Nanobody substitutions against a tetracyclin repressor-like domain

The target is the Tetracyclin repressor-like C-terminal domain-containing protein from Actinomycetes.

Target sequence: MDYSAVEIREENILALRAFLLEGPAAWVPLQDEIQKDDETAAGYMALLYGAFNVAVRRRFGPAYSIGEIVRCVADLRIKAGEDAYPIHPLVAEGLIRRALDAPPMKGDGPDDLKAVLLAQVYILLYLIGEADFDRAGLEQFIDEATAYTAQWLAVRHTEPSV

Starting nanobody, numbered sequentially along the chain: QVQLQESGGGLVQAGGSLRLSCAASGTDVSRNIMGWYRQAPGKEREFVATISSSGSTMYADSVKGRFTISRDNAKNTVYLQMNSLKPEDTAVYYCAVIKIRGSYKVYWGQGTQVTVSS

Structure prediction before any mutation:
Amino acid sequence: MDYSAVEIREENILALRAFLLEGPAAWVPLQDEIQKDDETAAGYMALLYGAFNVAVRRRFGPAYSIGEIVRCVADLRIKAGEDAYPIHPLVAEGLIRRALDAPPMKGDGPDDLKAVLLAQVYILLYLIGEADFDRAGLEQFIDEATAYTAQWLAVRHTEPSV
Amino acid sequence: QVQLQESGGGLVQAGGSLRLSCAASGTDVSRNIMGWYRQAPGKEREFVATISSSGSTMYADSVKGRFTISRDNAKNTVYLQMNSLKPEDTAVYYCAVIKIRGSYKVYWGQGTQVTVSS
């Protein structure tokens, strides 16, 4: 995805808040609303990407082990049950490692954007559940994810590096 | 129109300190995400620090514990206190205003040079 033109919108932030504070059931109506407009959809994808990165970086810290990542993915797939079948464990492990290290240098990135987004959402929900935030903690997480995404996009908006 | 003017850069010995300032006009630093970024020669611009409208701060791992971003709303100015400077901190430092209400927009300052000698 070309992030140099992607914008976060107020409705993106409100949708993330509803999703995380009200739970996954709030996602379905928001998904329909988001998908009415390509620019709004791109903003939500960027915000989810940012939230995913914040959650992963909070969970694993700088002293992580590969074994911890493998265990995490195994546990989330067990918890997801049949909802896990589109989430290949090596893809999920790769996404987590990528968030902890520098982004990969491969061309467009993963071939199936929908599969990547689904995996990121499942990992995000698992990590949020594992952290067992109270409401204040979850509000703080959302604020951090929004700020992370905003600062991350700012560098991409200087593309093509001029 | 939004204008950002950085100041406070210069030459400093390793282990020293500098305080950068970013005076803003045409926008309110209290209502936006304010940030500092840096770009070393031959490298891409990278994130250093942000302060949100609520006052929450975020730092790049490479500067955590050494740099502090702060804001003075009355002066419409953002600061970056840089302590324990290292030669690898040498870069042009840019102030940014990141507007997220309504539509996303980023405004950049012209930059101020920081050079850390060993």
């Amino acid at each position: 995805m070309d992030y140099s033109a992607v914008e976060i919108r107020e409705e993106n932030i409100l949708a993330l808040r509803a999703f995380l504070l009200e739970g996954p059931a709030a996602w379905v109506p928001l998904q329909d609303e988001i998908q009415k407009d390509d620019e709004t959809a791109a903003g939500y994808m960027a915000l989810l990407y940012g939230a995913f990165n914040v959650a992963v970086r909070r969970r694993f810290g700088p002293a992580y082990s590969i074994g911890e990542i493998v265990r995490c993915v195994a546990d989330l797939r067990i918890k997801a049950g049949e909802d896990a079948y589109p989430i290949h464990p090596l893809v999920a492990e790769g996404l987590i490692r990528r968030a902890l290290d520098a982004p990969p240098m491969k061309g467009d990135g993963p071939d199936d954007l929908k599969a990547v987004l689904l995996a990121q959402v499942y990992i995000l929900l698992y990590l949020i559940g594992e952290a067992d935030f109270d409401r204040a903690g979850l509000e703080q997480f959302i604020d951090e994810a929004t700020a992370y995404t905003a600062q991350w996009l700012a560098v991409r908006h200087t593309e093509p590096s001029v | 129109q939004v204008q950002l003017q950085e100041s406070g850069g210069g030459l400093v010995q390793a282990g020293g300190s500098l305080r950068l300032s970013c005076a803003a006009s045409g926008t309110d630093v209290s209502r936006n995400i304010m940030g500092w970024y840096r770009q070393a020669p031959g490298k891409e611009r990278e994130f250093v620090a942000t302060i949100s409208s609520s006052g929450s701060t975020m730092y790049a791992d490479s500067v955590k514990g050494r740099f502090t971003i702060s804001r003075d709303n009355a002066k419409n100015t953002v600061y970056l206190q840089m302590n324990s400077l290292k030669p690898e901190d040498t870069a042009v430092y840019y102030c940014a205003v990141i507007k997220i209400r309504g539509s996303y927009k980023v405004y950049w300052g012209q930059g101020t040079q920081v050079t850390v000698s060993s």

All structures and effects on binding described here are computed predictions, not measurements.

The first mutant carries I100S in the nanobody's CDR3, where Ile100 grazes the target's Glu10, Ile13, Thr146 and Ala150. The substitution is predicted to be severely damaging. No reliable binding arrangement emerges, perhaps because serine is too short to fill the space between these target residues. The starting sequence remains the working design.

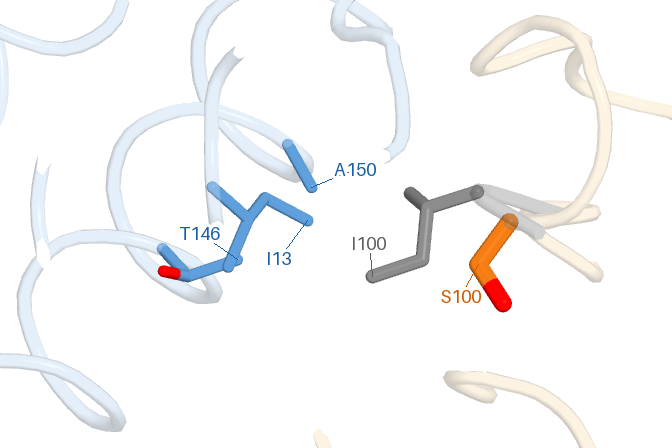
I100S is laid onto the starting pose near Ile13, Thr146 and Ala150, with the old side chain gray, the new one orange and target residues blue. Only one of the repeated predictions is pictured each time, with dashes for its possible hydrogen bonds; only those that persist from model to model count as bonds in the text.

In CDR2, M58F replaces a methionine that rests against the target's Glu144, Ala147 and Tyr148. Predicted binding is much weaker, and the mutant is dropped. The complex cannot be placed with confidence. Both side chains are hydrophobic, but methionine can bend to follow a helix surface, which a rigid ring may fail to do.

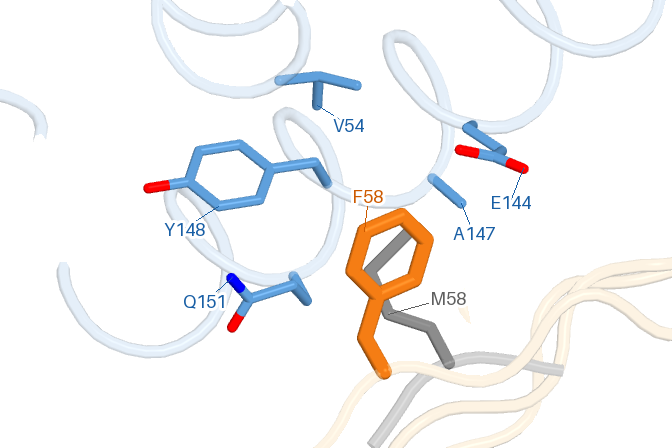
M58F is shown with the target's Glu144, Ala147, Tyr148 and Gln151.

Also in CDR2, S56L changes a serine that only brushes the target's Gln140. This is predicted to be advantageous, and the mutant becomes the working design. Leu56 lies against the target's Glu144, and the framework residue Tyr37 gains contact with the target's Ala154. Leucine probably covers surface that serine cannot reach: even a glutamate offers a nonpolar stem for packing.

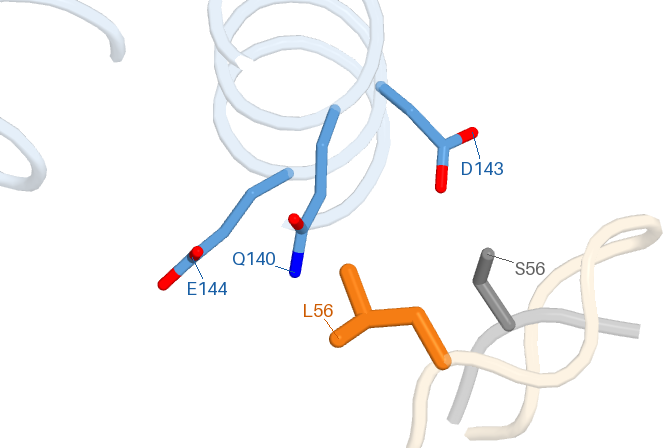
S56L is shown with the target's Gln140, Asp143 and Glu144.

Y104M alters a CDR3 tyrosine that contacts the target's Glu7, Ile8, Ala150, Leu153 and His157 and hydrogen-bonds to the backbone of Ala150 and Ala154. The modelled interaction gets weaker, so the tyrosine stays. Met104 touches the target's Glu7, Leu153 and Ala154 but makes no hydrogen bonds. Elsewhere, the nanobody's Asp61 pairs with the target's Arg57, and its Tyr37 leaves Ala154. In this pose methionine seems to replace too little of what tyrosine supplies.

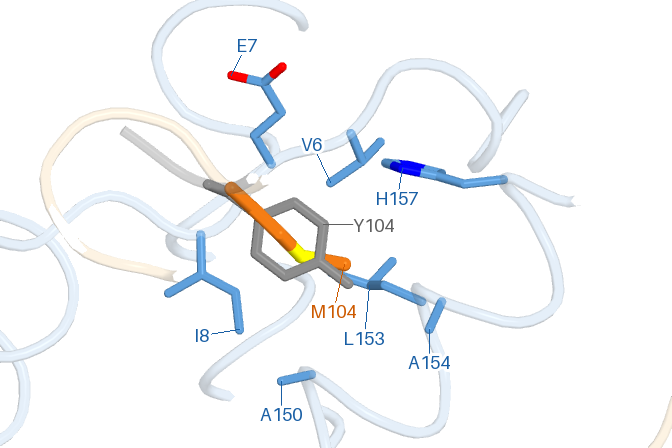
Y104M is shown with the target's Glu7, Ile8, Ala150, Leu153, Ala154 and His157.

The next mutant, G102S, adds a side chain to a CDR3 glycine whose backbone hydrogen-bonds to the target's Glu10. It is predicted to be tolerated, with no clear gain, and is not kept. Ser102 lacks that bond and makes only slight contact with the target's Arg9, suggesting that the bond is dispensable in this design.

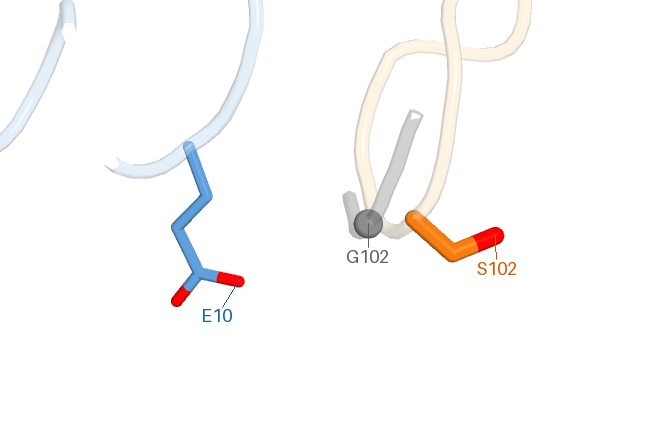
G102S is shown with the target's Glu10.

With R101M, CDR3 gives up an arginine that lies at the edge of contact with the target's Glu10. The mutant is far inferior by the score and is set aside. Met101 does sit against Glu10, while the nanobody's Leu56 gains the target's Asp143 and its Tyr37 loses Ala154. These contacts do not explain so large a decline. One possibility is that the positive charge helps near an acidic surface even without a salt bridge.

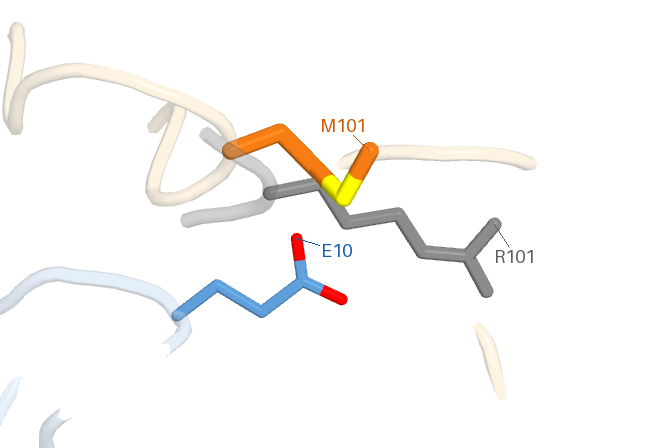
R101M is shown with the target's Glu10.

I100Y puts an aromatic ring at CDR3 position 100, where the working design's isoleucine leans on the target's Ile8. It is predicted to impair binding greatly and is not adopted. The model finds no dependable pose. Tyrosine may be too bulky, which, together with the serine result, suggests a site suited to a medium-sized side chain.

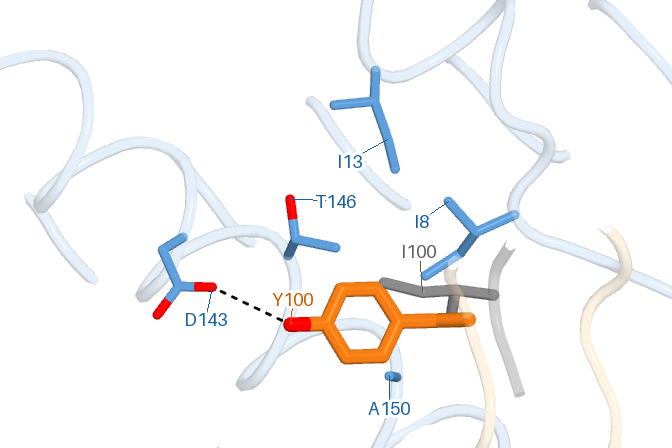
I100Y is shown with the target's Ile8, Ile13, Asp143, Thr146 and Ala150.

Y104A trims to a methyl group the CDR3 tyrosine that spans the target's Glu7, Ile8, Ala150, Leu153 and His157 and bonds to the helix backbone. Predicted binding falls sharply, and the working design is unchanged. The mutant has no well-defined placement on the target. Its greater loss compared with methionine suggests that substantial nonpolar bulk is needed here.

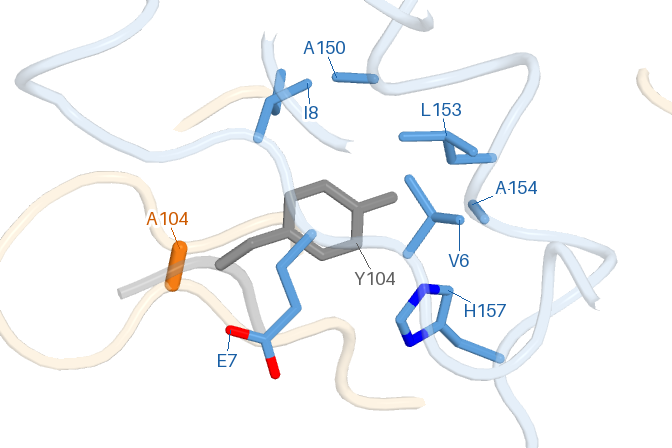
Y104A is laid onto the working design's pose near the target's Glu7, Ile8, Ala150, Leu153, Ala154 and His157.

Back in CDR2, S53R replaces a serine that has no consistent contact with the target. The modelled interaction gets stronger, and S53R joins S56L in the working design. Arg53 forms a salt bridge with the target's Glu10. The nanobody's Leu56 also reaches the target's Gln140, although its Tyr37 loses Ala154. A long, positive side chain plausibly suits the acidic neighborhood of the target's Glu10 and Asp143.

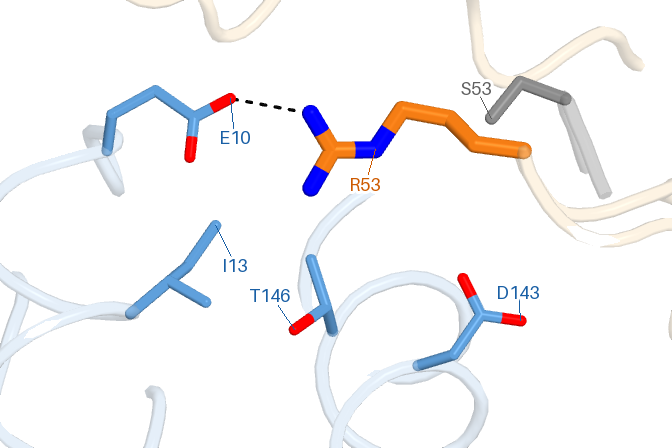
S53R is shown with the target's Glu10, Ile13, Asp143 and Thr146.

S52T adds a methyl group to the neighboring CDR2 serine, which hydrogen-bonds to the target's Asp143. The substitution is predicted to be highly damaging and is discarded. Thr52 keeps the bond and also presses against Asp143. The nanobody's Leu56 loses the target's Gln140, and its Glu46 forms a salt bridge with the target's Lys106. The contacts give no clear cause, though the extra bulk may crowd a close fit and displace the loop.

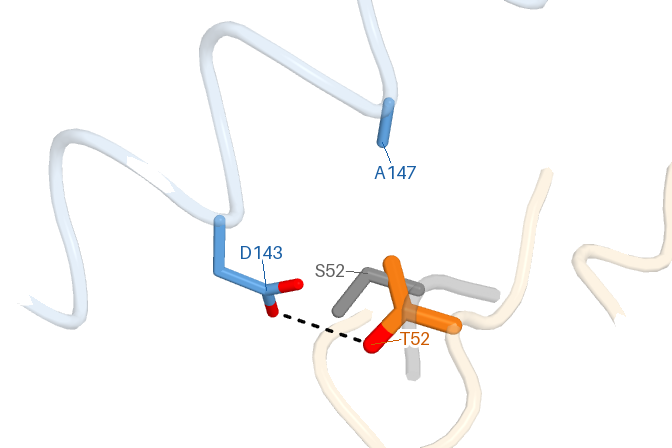
S52T is shown with the target's Asp143 and Ala147.

I100N exchanges the CDR3 isoleucine that contacts the target's Ile8 for a polar residue of similar size. Predicted binding is about the same, so Ile100 is retained. Asn100 hydrogen-bonds to the target's Glu10, and the pose shifts. The nanobody's Ser103 now bonds to the target's Glu7 and touches both Glu7 and Arg9. Meanwhile, its Arg53, Ile98 and Tyr104 lose their respective contacts with the target's Glu10, Gln151 and Glu7. Gains and losses apparently balance, and size may matter more than hydrophobicity at position 100.

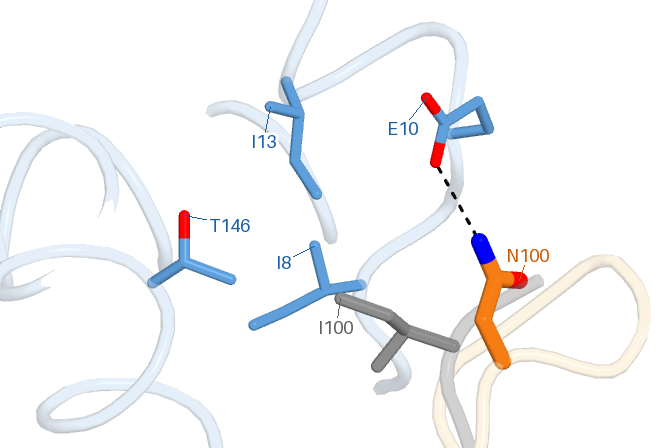
I100N is shown with the target's Ile8, Glu10, Ile13 and Thr146.

Further along CDR3, S103Y enlarges a serine that lightly touches the target's Arg9. The modelled interaction gets much weaker, and the serine stays. Tyr103 makes no lasting contact with the target. So little contact is lost that the cause is uncertain, but the ring may disturb the shape of the loop.

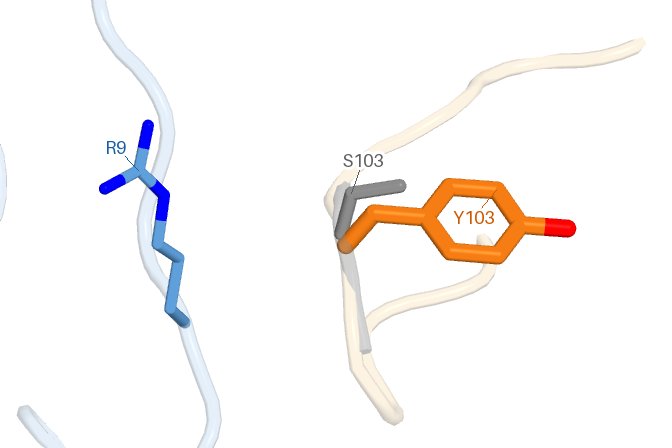
S103Y is shown with the target's Arg9.

Y104M is now made in the working design that contains Arg53. Here, too, the CDR3 tyrosine contacts the target's Glu7, Ile8, Ala150, Leu153 and His157 and bonds to the backbone of Ala150 and Ala154. The substitution is predicted to improve binding and is carried forward. Met104 nestles against the target's Glu7, Ile8, Ala150 and Leu153 and forms a backbone-to-backbone hydrogen bond with Ile8. The nanobody's Gly102 makes the same kind of bond with the target's Glu10, while its Ile100 gains Arg9 and its Ile33 gains Thr146.

The earlier Y104M mutant differs only in lacking S53R, so the predicted effect depends on the background. With Arg53 present, the flexible methionine may let CDR3 settle along the target's N-terminal segment.

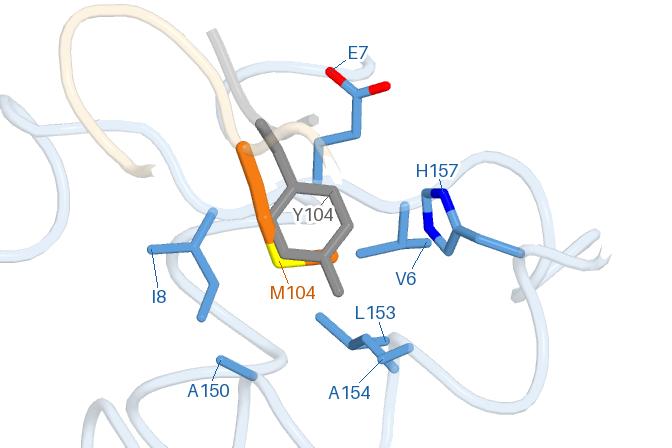
Y104M, in the design containing Arg53, is shown with the target's Glu7, Ile8, Ala150, Leu153, Ala154 and His157.

S52H places a ring where the CDR2 serine hydrogen-bonds to the target's Asp143. By the score, the mutant is greatly inferior, and it is not kept. His52 abuts the target's Asp143 and Ala147 without making the bond. The nanobody's Ile33 loses the target's Thr146 and Ala147, and its Arg53 loses the salt bridge to Glu10. As with threonine, a larger residue seems to push neighboring contacts out of place.

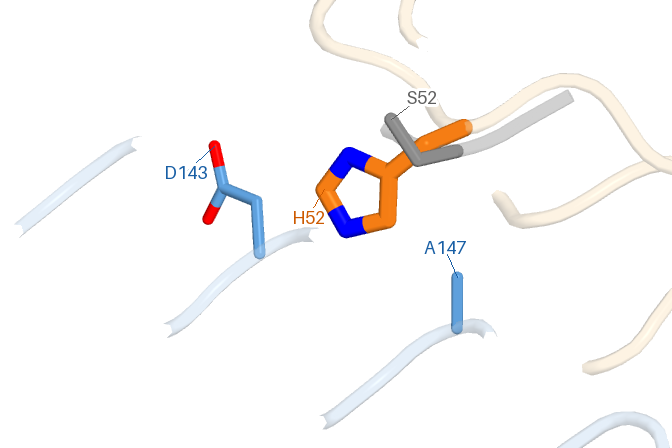
S52H is shown with the target's Asp143 and Ala147.

In CDR1, R31K swaps an arginine with no regular target contact for another positive residue. It is predicted to be neutral and is not adopted. Lys31 likewise stays clear of the target, as expected for a position outside the interface. The salt bridge between the nanobody's Arg53 and the target's Glu10 disappears at no apparent cost.

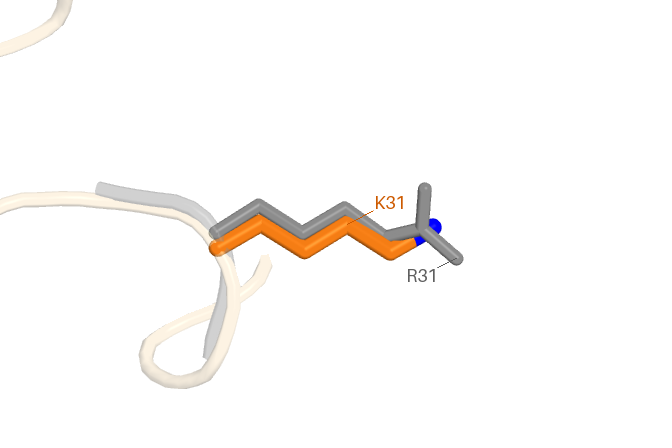
R31K is shown with no target residue close enough to be drawn.

R53K makes the same exchange at the CDR2 arginine that pairs with the target's Glu10. The modelled interaction is essentially unchanged, and Arg53 stays. Lys53 forms no salt bridge and only skims the target's Asp143. The advantage over serine may therefore come from positive charge near the acidic patch more than from one particular ion pair.

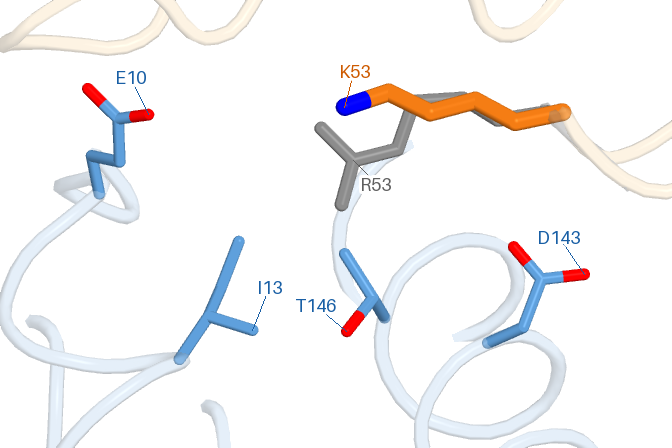
R53K is shown with the target's Glu10, Ile13, Asp143 and Thr146.

M58Y introduces tyrosine in place of the CDR2 methionine lying across the target's Glu144, Ala147 and Tyr148. Predicted binding is weaker, so the methionine is retained. Tyr58 keeps the target's Glu144 and reaches Met105 but loses Ala147 and Tyr148, while the nanobody's Glu46 pairs with the target's Lys106. Like phenylalanine, tyrosine appears to follow this helix surface less well than a flexible chain does.

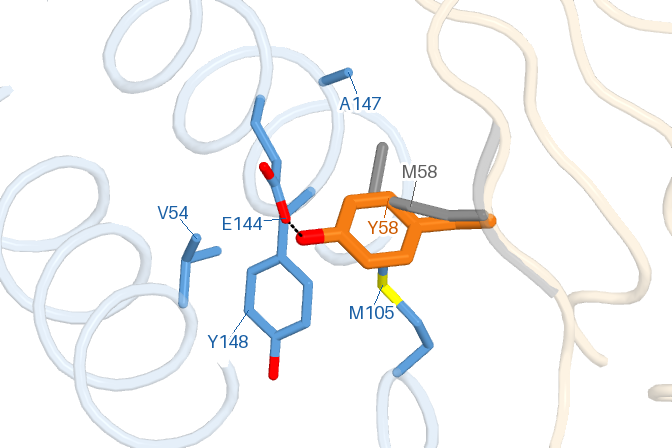
M58Y is shown with the target's Val54, Met105, Glu144, Ala147 and Tyr148.

The best design overall combines S53R, S56L and Y104M. Its interface is modelled with confidence, and its predicted binding is far stronger than that of the starting nanobody.

Final sequence: QVQLQESGGGLVQAGGSLRLSCAASGTDVSRNIMGWYRQAPGKEREFVATISRSGLTMYADSVKGRFTISRDNAKNTVYLQMNSLKPEDTAVYYCAVIKIRGSMKVYWGQGTQVTVSS

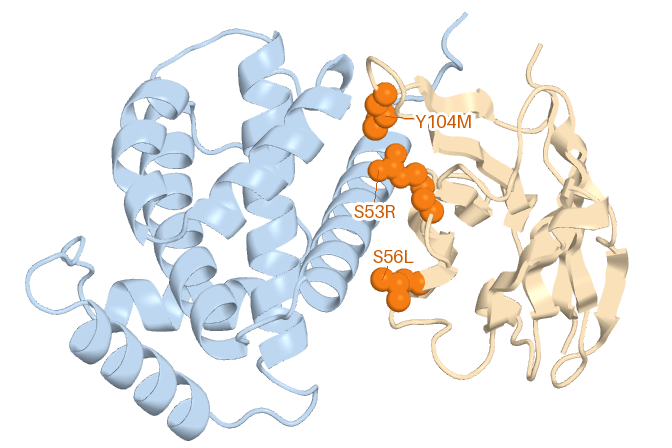
The final complex is shown with the target pale blue, the nanobody pale orange and the side chains that differ from the start as orange spheres.

The predictions favor a binder that covers both the target's helix from Gln140 to Val155 and its N-terminal segment from Glu7 to Ile13. In CDR2, they favor a small serine at 52 bonding to the target's Asp143, and arginine or lysine at 53 near the acidic patch. Leucine at 56 and a flexible methionine at 58 supply packing around the target's Glu144. The nanobody's Ile33, Tyr37, Phe47, Ser54, Ile98, Val106 and Trp108 also contact the helix, although their requirements are untested.

In CDR3, the predictions favor a medium-sized residue at 100, arginine at 101 and serine at 103, with glycine or serine acceptable at 102. Position 104 calls for a large, mostly nonpolar side chain between the target's Ile8, Ala150 and Leu153: methionine when Arg53 is present, and tyrosine with Ser53. They argue against extra bulk at 52, aromatic rings at 58, 100 and 103, very small residues at 100 and 104, and replacing the charge at 101 with methionine.